Target, peptidyl-prolyl cis-trans isomerase: MPSGVVVQTLTKGTGPSPKASDSVKVHYRGTLTDGKEFDSSYKRGQPISFPLNRVIPCWTEGVQKMQVGGKAKLTCPAATAYGANGVPGTIPPNATLNFEVELLGIGG

Starting nanobody, numbered sequentially rather than by an antibody scheme: QVQLQESGGGLVQAGGSLRLSCKASGITISDYPMTWYRQAPGKERELVALINTVGSTLTVDSVKGRFTISRDNVQNTVYLEMNNLKPEDTAVYYCNARHIIENVEYWGQGTQVTVSS

This is the structural model for those sequences.
Amino acid sequence: MPSGVVVQTLTKGTGPSPKASDSVKVHYRGTLTDGKEFDSSYKRGQPISFPLNRVIPCWTEGVQKMQVGGKAKLTCPAATAYGANGVPGTIPPNATLNFEVELLGIGG
Amino acid sequence: QVQLQESGGGLVQAGGSLRLSCKASGITISDYPMTWYRQAPGKERELVALINTVGSTLTVDSVKGRFTISRDNVQNTVYLEMNNLKPEDTAVYYCNARHIIENVEYWGQGTQVTVSS
């Protein structure tokens, strides 16, 4: 992708693909490039829903490539995530992020 | 609507302890990195402590060993336990929530902590 976002399909879903205007229900796990986990819905035991037009650009772009029932790995260059600022104590400056995303549904 | 409400501030003598609370509504705090910031008169707002969604915590060096961040997911509340307080800890303390995936940030209105010598 021109943004540098990489979407690697792990499981191809059979359902529809979301649009940027949709909310998506997901399980996900986020790691830094060294494998350090910074976030996980699996650890909390409950999926979470996000409006795709109010998430980091990596997810807005990448999750639209998925189908419901599918699972993918997203590689998010810093420019599509938190850039030079990062998130203090969680995401270092200029970090590339990896996400495993399981798309469970569209709509809230 | 999302609301963060801080409480537990007040006047305390040096060496004393306080526990700040940040009650959230409209969000589930276990989904958010939660952060305490403070702003002393004439200074910029500074990070004090955070707890991420996987339970890992960070405290800044100036308060390390004295302040502890924690959360109660049942009560949807984040705490800052402050021990061995010093006059330089005097500030307005703010609760902050920012979801790592959503590009949205929420702030409380702040609670005053004043540490007298």

Every structure and every effect on binding described here comes from computation, not from experiment.

Benchmarked against the starting nanobody, the R98->S + N103->R design ranks about equally for predicted binding. The swaps remove an arginine from one end of CDR3 and place one near the other. Neither sequence settles into a reliable position on the target, so there are no contacts to compare. The starting nanobody remains the template, the best design so far and the one that receives the next swaps.

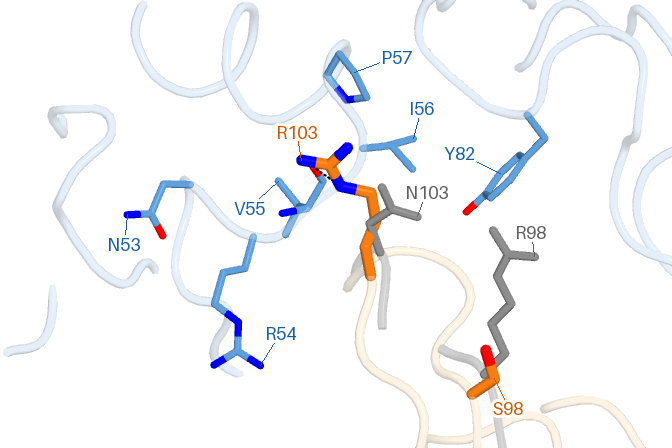
Binder swaps R98->S + N103->R near target R54, V55, I56 and Y82, with old side chains in gray, new ones in orange and target residues in blue. Dashes in these pictures mark polar contacts in a single prediction; the text goes by what most predictions agree on, which may be fewer bonds.

Introduced into the template, L58->P + I100->S + E102->S leaves predicted binding essentially unaltered. Proline restricts the CDR2 backbone, while two small, polar serines replace a hydrophobic and an acidic side chain in CDR3. The binder's placement is still uncertain, and the swaps are dropped.

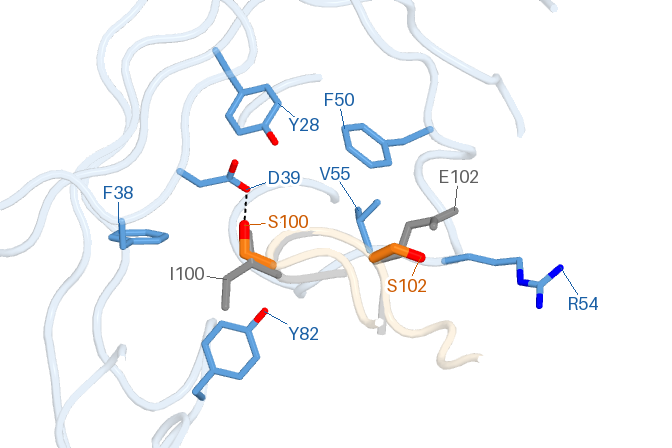
Binder swaps I100->S + E102->S near target F38, D39, F50 and Y82.

The predicted consequence of I100->M is strengthened binding. The nanobody now adopts a well-defined pose, with M100 of CDR3 lying against target F38, D39, Y82, V87 and I91 and its backbone hydrogen-bonded to target Y82. This pocket is largely aromatic and aliphatic, and the flexible, unbranched methionine probably follows its shape better than isoleucine, which branches close to the backbone. This design becomes the template.

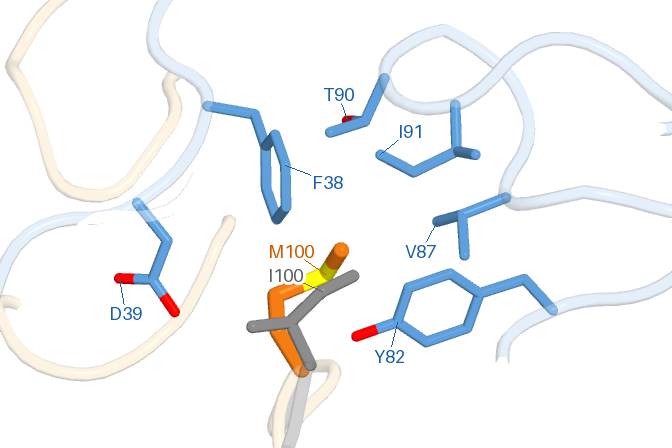
Binder swap I100->M among target F38, D39, Y82, V87 and I91.

The modelled interface after D31->T + I101->Y is far less stable. In the template, D31 of CDR1 forms a salt bridge with target R44. I101 of CDR3 sits among target Y28, F50, V55, W59 and F99 and shares a backbone hydrogen bond with target I56. With the swaps, the defined pose disappears. Threonine cannot supply the charge, and tyrosine may be too large for the aromatic cavity, but either could be responsible. Neither is kept.

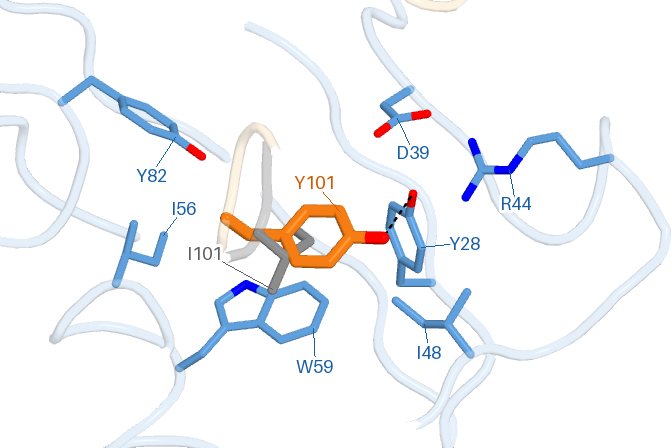
Binder swap I101->Y near target Y28, I56, W59 and Y82.

With D31->Q + N52->Y present, the binder's hold on the target is expected to loosen sharply. Again no dependable pose emerges. Glutamine removes the charge that pairs with target R44, and tyrosine adds a large ring in CDR2 where N52 only grazes target F38. Lost attraction and crowding are both possible causes, and the template stays as it is.

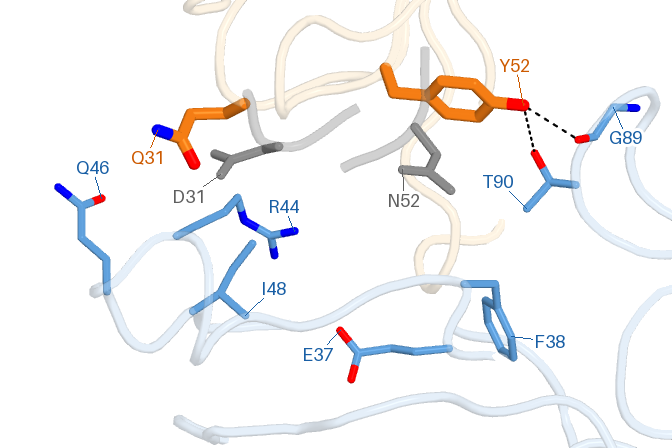
Binder swaps D31->Q + N52->Y near target E37, F38, R44 and I48.

Compared with the template, the L50->I + T53->L + M100->L design ranks lower for predicted binding. In CDR2, residue 50 shifts from target G89 to P88, L53 cannot make threonine's hydrogen bond to target D39, and the neighbouring V54 loses target E37, D39 and S40. Binder L100 keeps most of methionine's contacts but touches target T90 in place of I91. A new backbone hydrogen bond between binder N103 and target R54 evidently does not compensate. The loss cannot be assigned to one swap, and all are discarded.

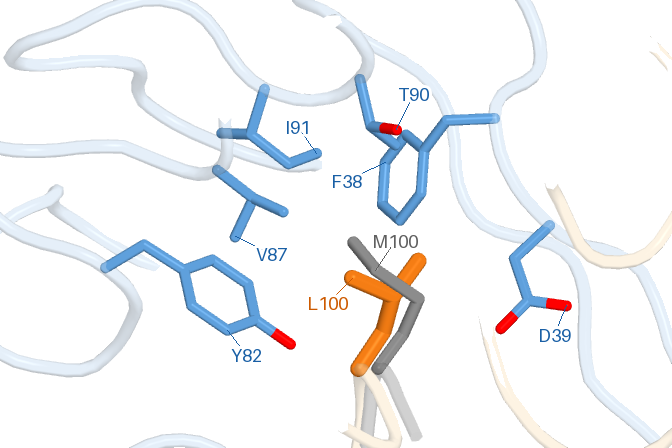
Binder swap M100->L among target F38, Y82, V87, T90 and I91.

Placed in the template, L58->Y boosts predicted binding. Leucine at this CDR2 position reaches only target G89, whereas tyrosine covers P88 as well. Proline and glycine offer a shallow surface on which a flat ring can rest, which may explain the gain. Contacts also shift elsewhere: binder E102 meets target P51 and binder N103 forms a backbone hydrogen bond with target R54, while binder V54 and R98 lose some packing. Y58 is carried forward.

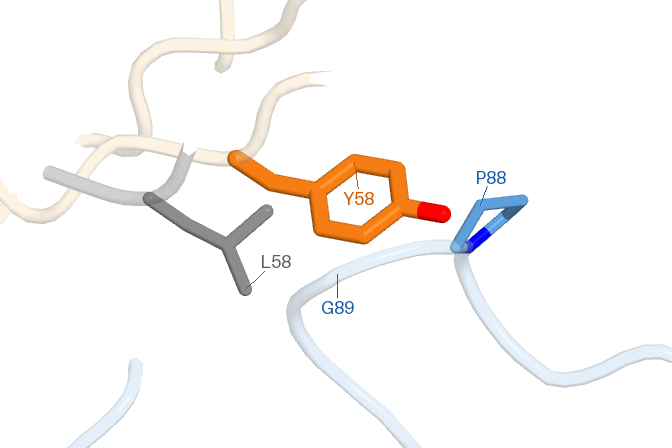
Binder swap L58->Y beside target P88 and G89.

The computed consequence of D31->Q + H99->W + E102->I is greatly weakened binding. In the template, binder D31 touches target I48 and pairs with R44, H99 lies against target I48 and F50, and E102 lies against target F50 and P51. The new design cannot be placed reliably. It shares the loss of the acid at 31 with both earlier designs that lose the pose, which suggests that the charge matters, although the bulk of tryptophan could also be at fault. The template is retained.

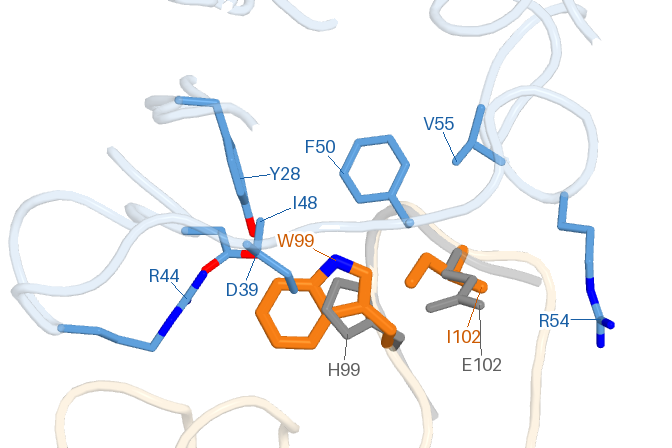
Binder swaps H99->W + E102->I near target I48, F50, R54 and V55.

The interface after V54->L + Y58->I + N103->K is predicted to be less stable. Binder L54 adds target K43 to valine's contacts with E37, F38 and D39. However, I58 no longer reaches target P88, and K103 keeps the backbone bond to target R54 but loses asparagine's hydrogen bond to the backbone of target V55. These losses plausibly outweigh the added packing, and the combination is set aside.

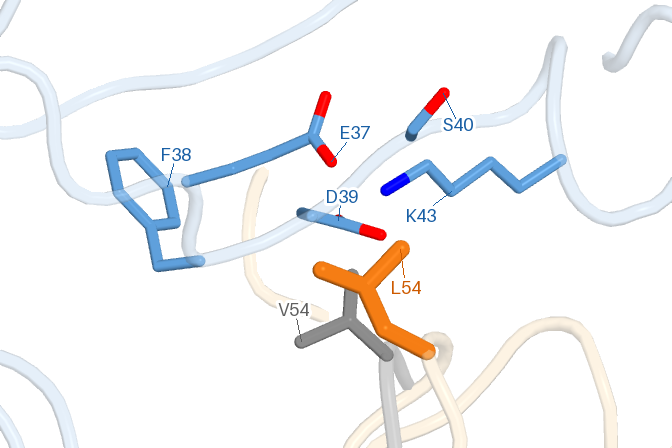
Binder swap V54->L beside target E37, F38, D39 and K43.

Provided S30->D + D31->E is present, the binder's hold is predicted to tighten. Both CDR1 positions touch target R44 before and after, although E31 lacks the salt bridge and the contact with target I48 that D31 makes. In CDR2, N52 gains a hydrogen bond to target T90 and T53 gains one to the backbone of target F38, while some packing against target E37 and D39 is lost. Extra negative charge near an arginine may help, as may the resettled CDR2. Both swaps enter the template.

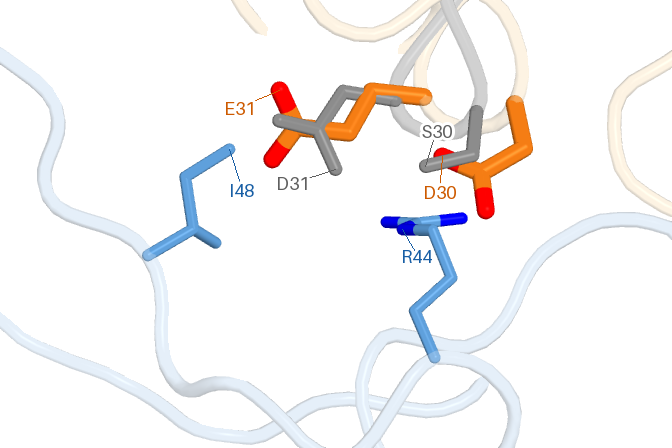
Binder swaps S30->D + D31->E beside target R44 and I48.

Set against the template, the Y58->H design ranks lower for computed binding. Histidine keeps the contact with target G89 but not with P88, and the hydrogen bond from binder N52 to target T90 also goes. The smaller, more polar ring seems to cover this target loop less well, without forming a hydrogen bond in return. Y58 stays.

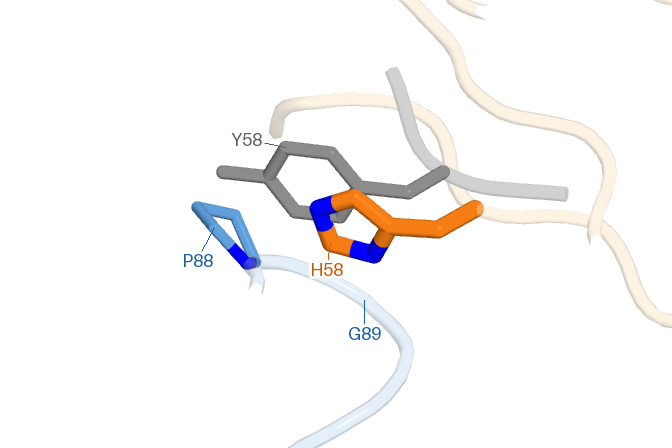
Binder swap Y58->H beside target P88 and G89.

Made alone in the template, V54->L improves predicted binding. Valine here touches only target F38, whereas the longer leucine spans E37, F38 and D39. Binder T53 also gains packing against target D39, and M100 trades that residue for target V87. The extra reach probably lets CDR2 lie more closely along this target strand. The result suggests that the earlier design containing L54 suffers from its other swaps, though the template differs. L54 is adopted.

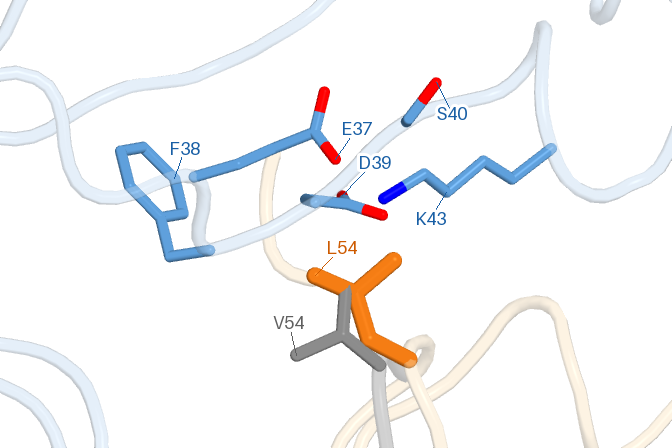
Binder swap V54->L with target E37, F38, D39, S40 and K43.

The expected consequence of P33->L is stronger binding. Proline at this CDR1 position makes no lasting contact, while leucine reaches target V87, a natural hydrophobic partner. Nearby, contact with target P88 passes from binder L47 to L50. The added nonpolar packing is a likely cause, although replacing proline may also relax the backbone. L33 joins the template.

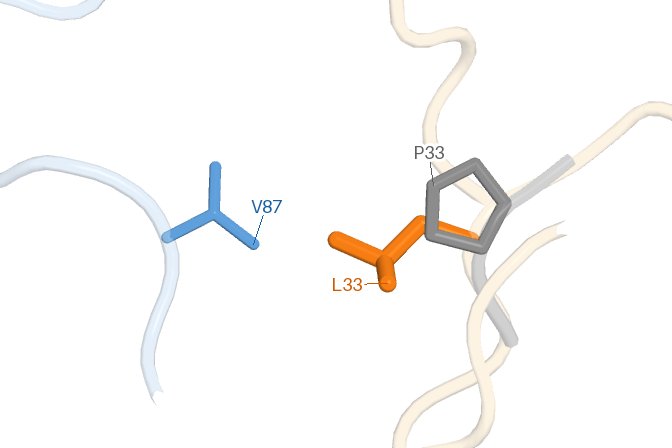
Binder swap P33->L beside target V87.

The modelled interface after Y58->F is about as stable as before. Phenylalanine rests on target P88 and G89 as tyrosine does, and binder E102 picks up target P51. Tyrosine's contribution therefore appears to come from its ring, with little owed to the hydroxyl. With no clear gain, the template keeps Y58.

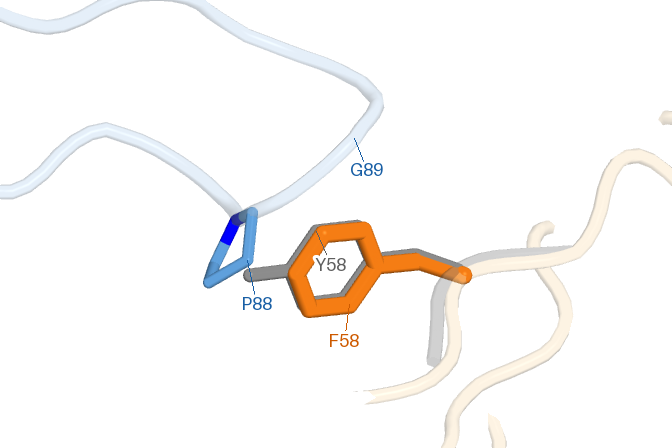
Binder swap Y58->F beside target P88 and G89.

With M100->I in place, the binder's hold is predicted to loosen. Restoring the original isoleucine preserves contact with target F38, D39, Y82 and I91, along with the backbone hydrogen bond to Y82. It falls short of target V87, however, and binder L50 loses target P88. The pose now survives without methionine, but the longer, unbranched side chain still seems to suit the pocket better. M100 is retained.

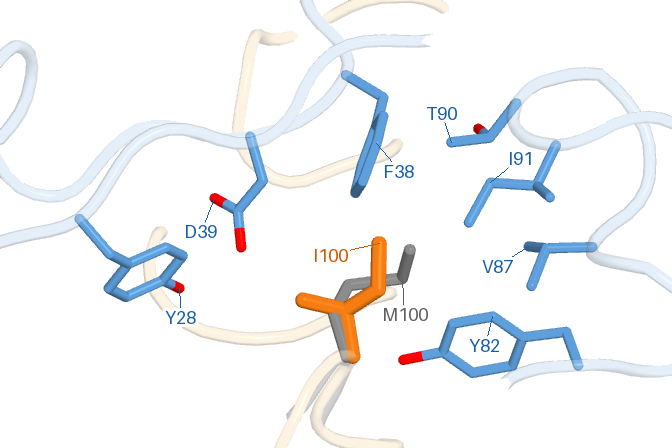
Binder swap M100->I among target F38, D39, Y82, V87 and I91.

Benchmarked against the template, the Y58->R + R98->H + E102->L design ranks higher for predicted binding. Binder R58 replaces ring packing with a hydrogen bond to the backbone of target G89. In CDR3, H98 settles against target V87, which arginine only brushes, and L102 offers target F50 a nonpolar partner in place of an acid. Binder D30 gains a backbone hydrogen bond to target R44, and binder L47 and L50 now cover target P88 and G89, while E31 loses target R44 and L33 loses target V87. Each swap has a plausible benefit, but none is isolated. They are carried forward together.

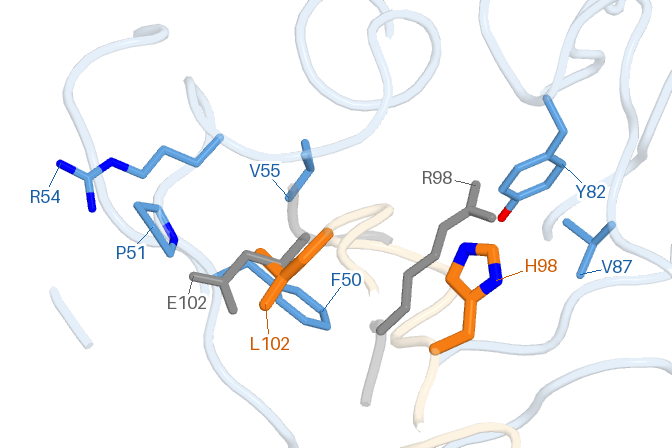
Binder swaps R98->H + E102->L near target F50, P51, Y82 and V87.

Applied to the template, D30->G does not appreciably alter predicted binding. Glycine gives up the packing against target R44 but keeps the hydrogen bond to it, which comes from the binder's backbone. The acidic side chain at 30 thus seems dispensable in this setting. The template is unchanged.

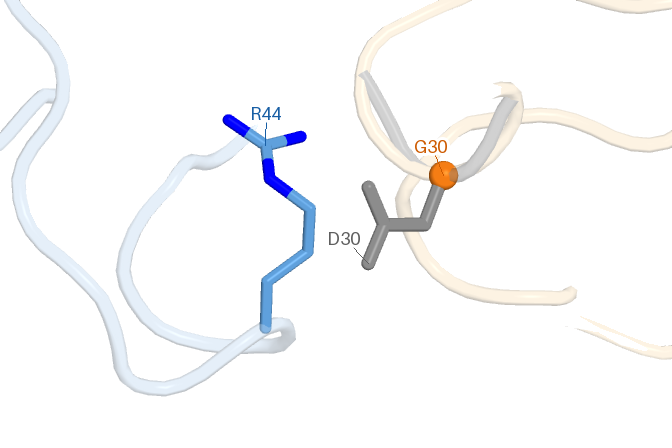
Binder swap D30->G beside target R44.

The predicted consequence of L33->M + N52->S is weakened binding. The local contacts explain little: either side chain at 33 lies against target T90, and either at 52 only skims the target. The losses appear elsewhere, in the hydrogen bonds from binder D30 to target R44 and from binder T53 to the backbone of target S40, and in the packing of M100 against target D39. A small shift of the binder could account for these. Neither swap is kept.

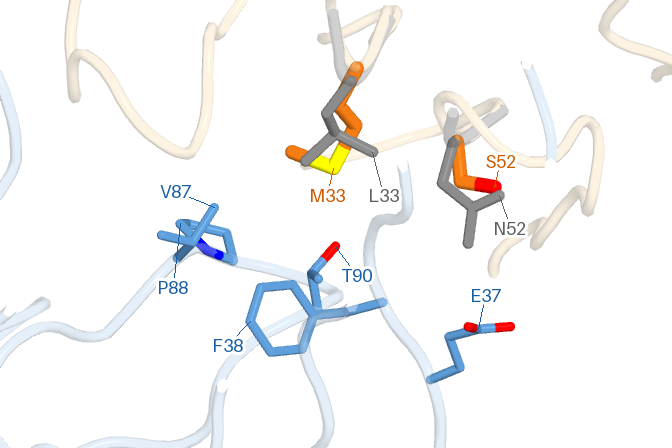
Binder swaps L33->M + N52->S near target E37, F38, V87 and T90.

The interface after L33->H + H98->Y + I101->R is computed to be far less stable. Binder H33 gains a hydrogen bond to target T90, and Y98 still meets target V87. R101 forms a salt bridge with target D39 and a hydrogen bond to target Y82, but gives up isoleucine's contacts with target F50 and V55 and its backbone bond to I56. Binder T53 also loses its bond to target S40. Burying a charge in an aromatic cavity probably costs more than the new polar bonds return, though the other swaps may contribute. The design is dropped.

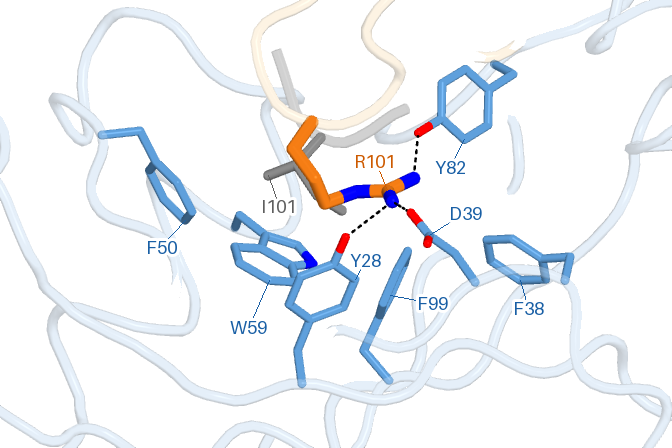
Binder swap I101->R among target Y28, D39, F50, W59, Y82 and F99.

The best design overall carries S30->D + D31->E + P33->L + V54->L + L58->R + R98->H + I100->M + E102->L. It has a confidently modelled interface and ranks far above the starting nanobody for predicted binding.

Its sequence is: QVQLQESGGGLVQAGGSLRLSCKASGITIDEYLMTWYRQAPGKERELVALINTLGSTRTVDSVKGRFTISRDNVQNTVYLEMNNLKPEDTAVYYCNAHHMILNVEYWGQGTQVTVSS

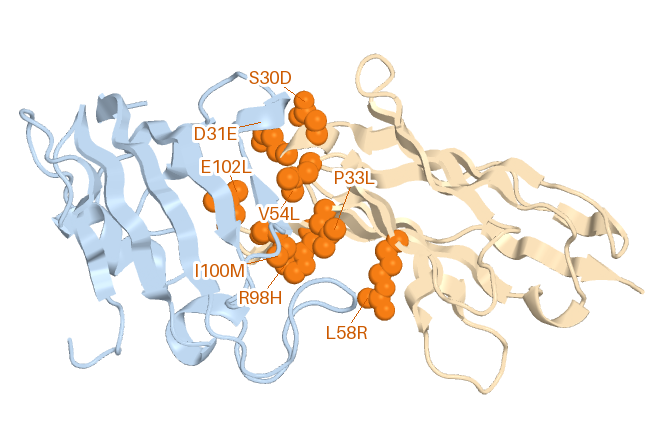
The whole final complex, with the target in pale blue, the binder in pale orange and side chains that differ from the start as orange spheres.

Against this target, the predictions favor a hydrophobic CDR3 tip anchored by backbone hydrogen bonds. Binder position 100 prefers flexible methionine to isoleucine in the pocket formed by target F38, Y82, V87 and I91. Isoleucine at 101 fits among target Y28, F50, V55, W59 and F99. Around them, binder H99 and L102 lie against target F50, and H98 against target V87, although H98 and L102 are supported only as part of a group.

In the other loops, the predictions favor leucine at binder 54 to span target E37 to S40, threonine at 53 to hydrogen-bond with that strand, and leucine at 33 to reach the target loop from V87 to T90. Position 58 can engage that loop with a tyrosine or phenylalanine ring or, alongside H98 and L102, with an arginine that bonds to its backbone. An acid at binder 31, near target R44 and I48, appears worth keeping, whereas position 30 tolerates glycine.

The predictions disfavor histidine at 58 and a return to isoleucine at 100. The largest predicted losses, all from combined swaps, come in designs that neutralize position 31 while adding a bulky ring at 52, 99 or 101, or that put a charge at 101, even one that finds a salt-bridge partner.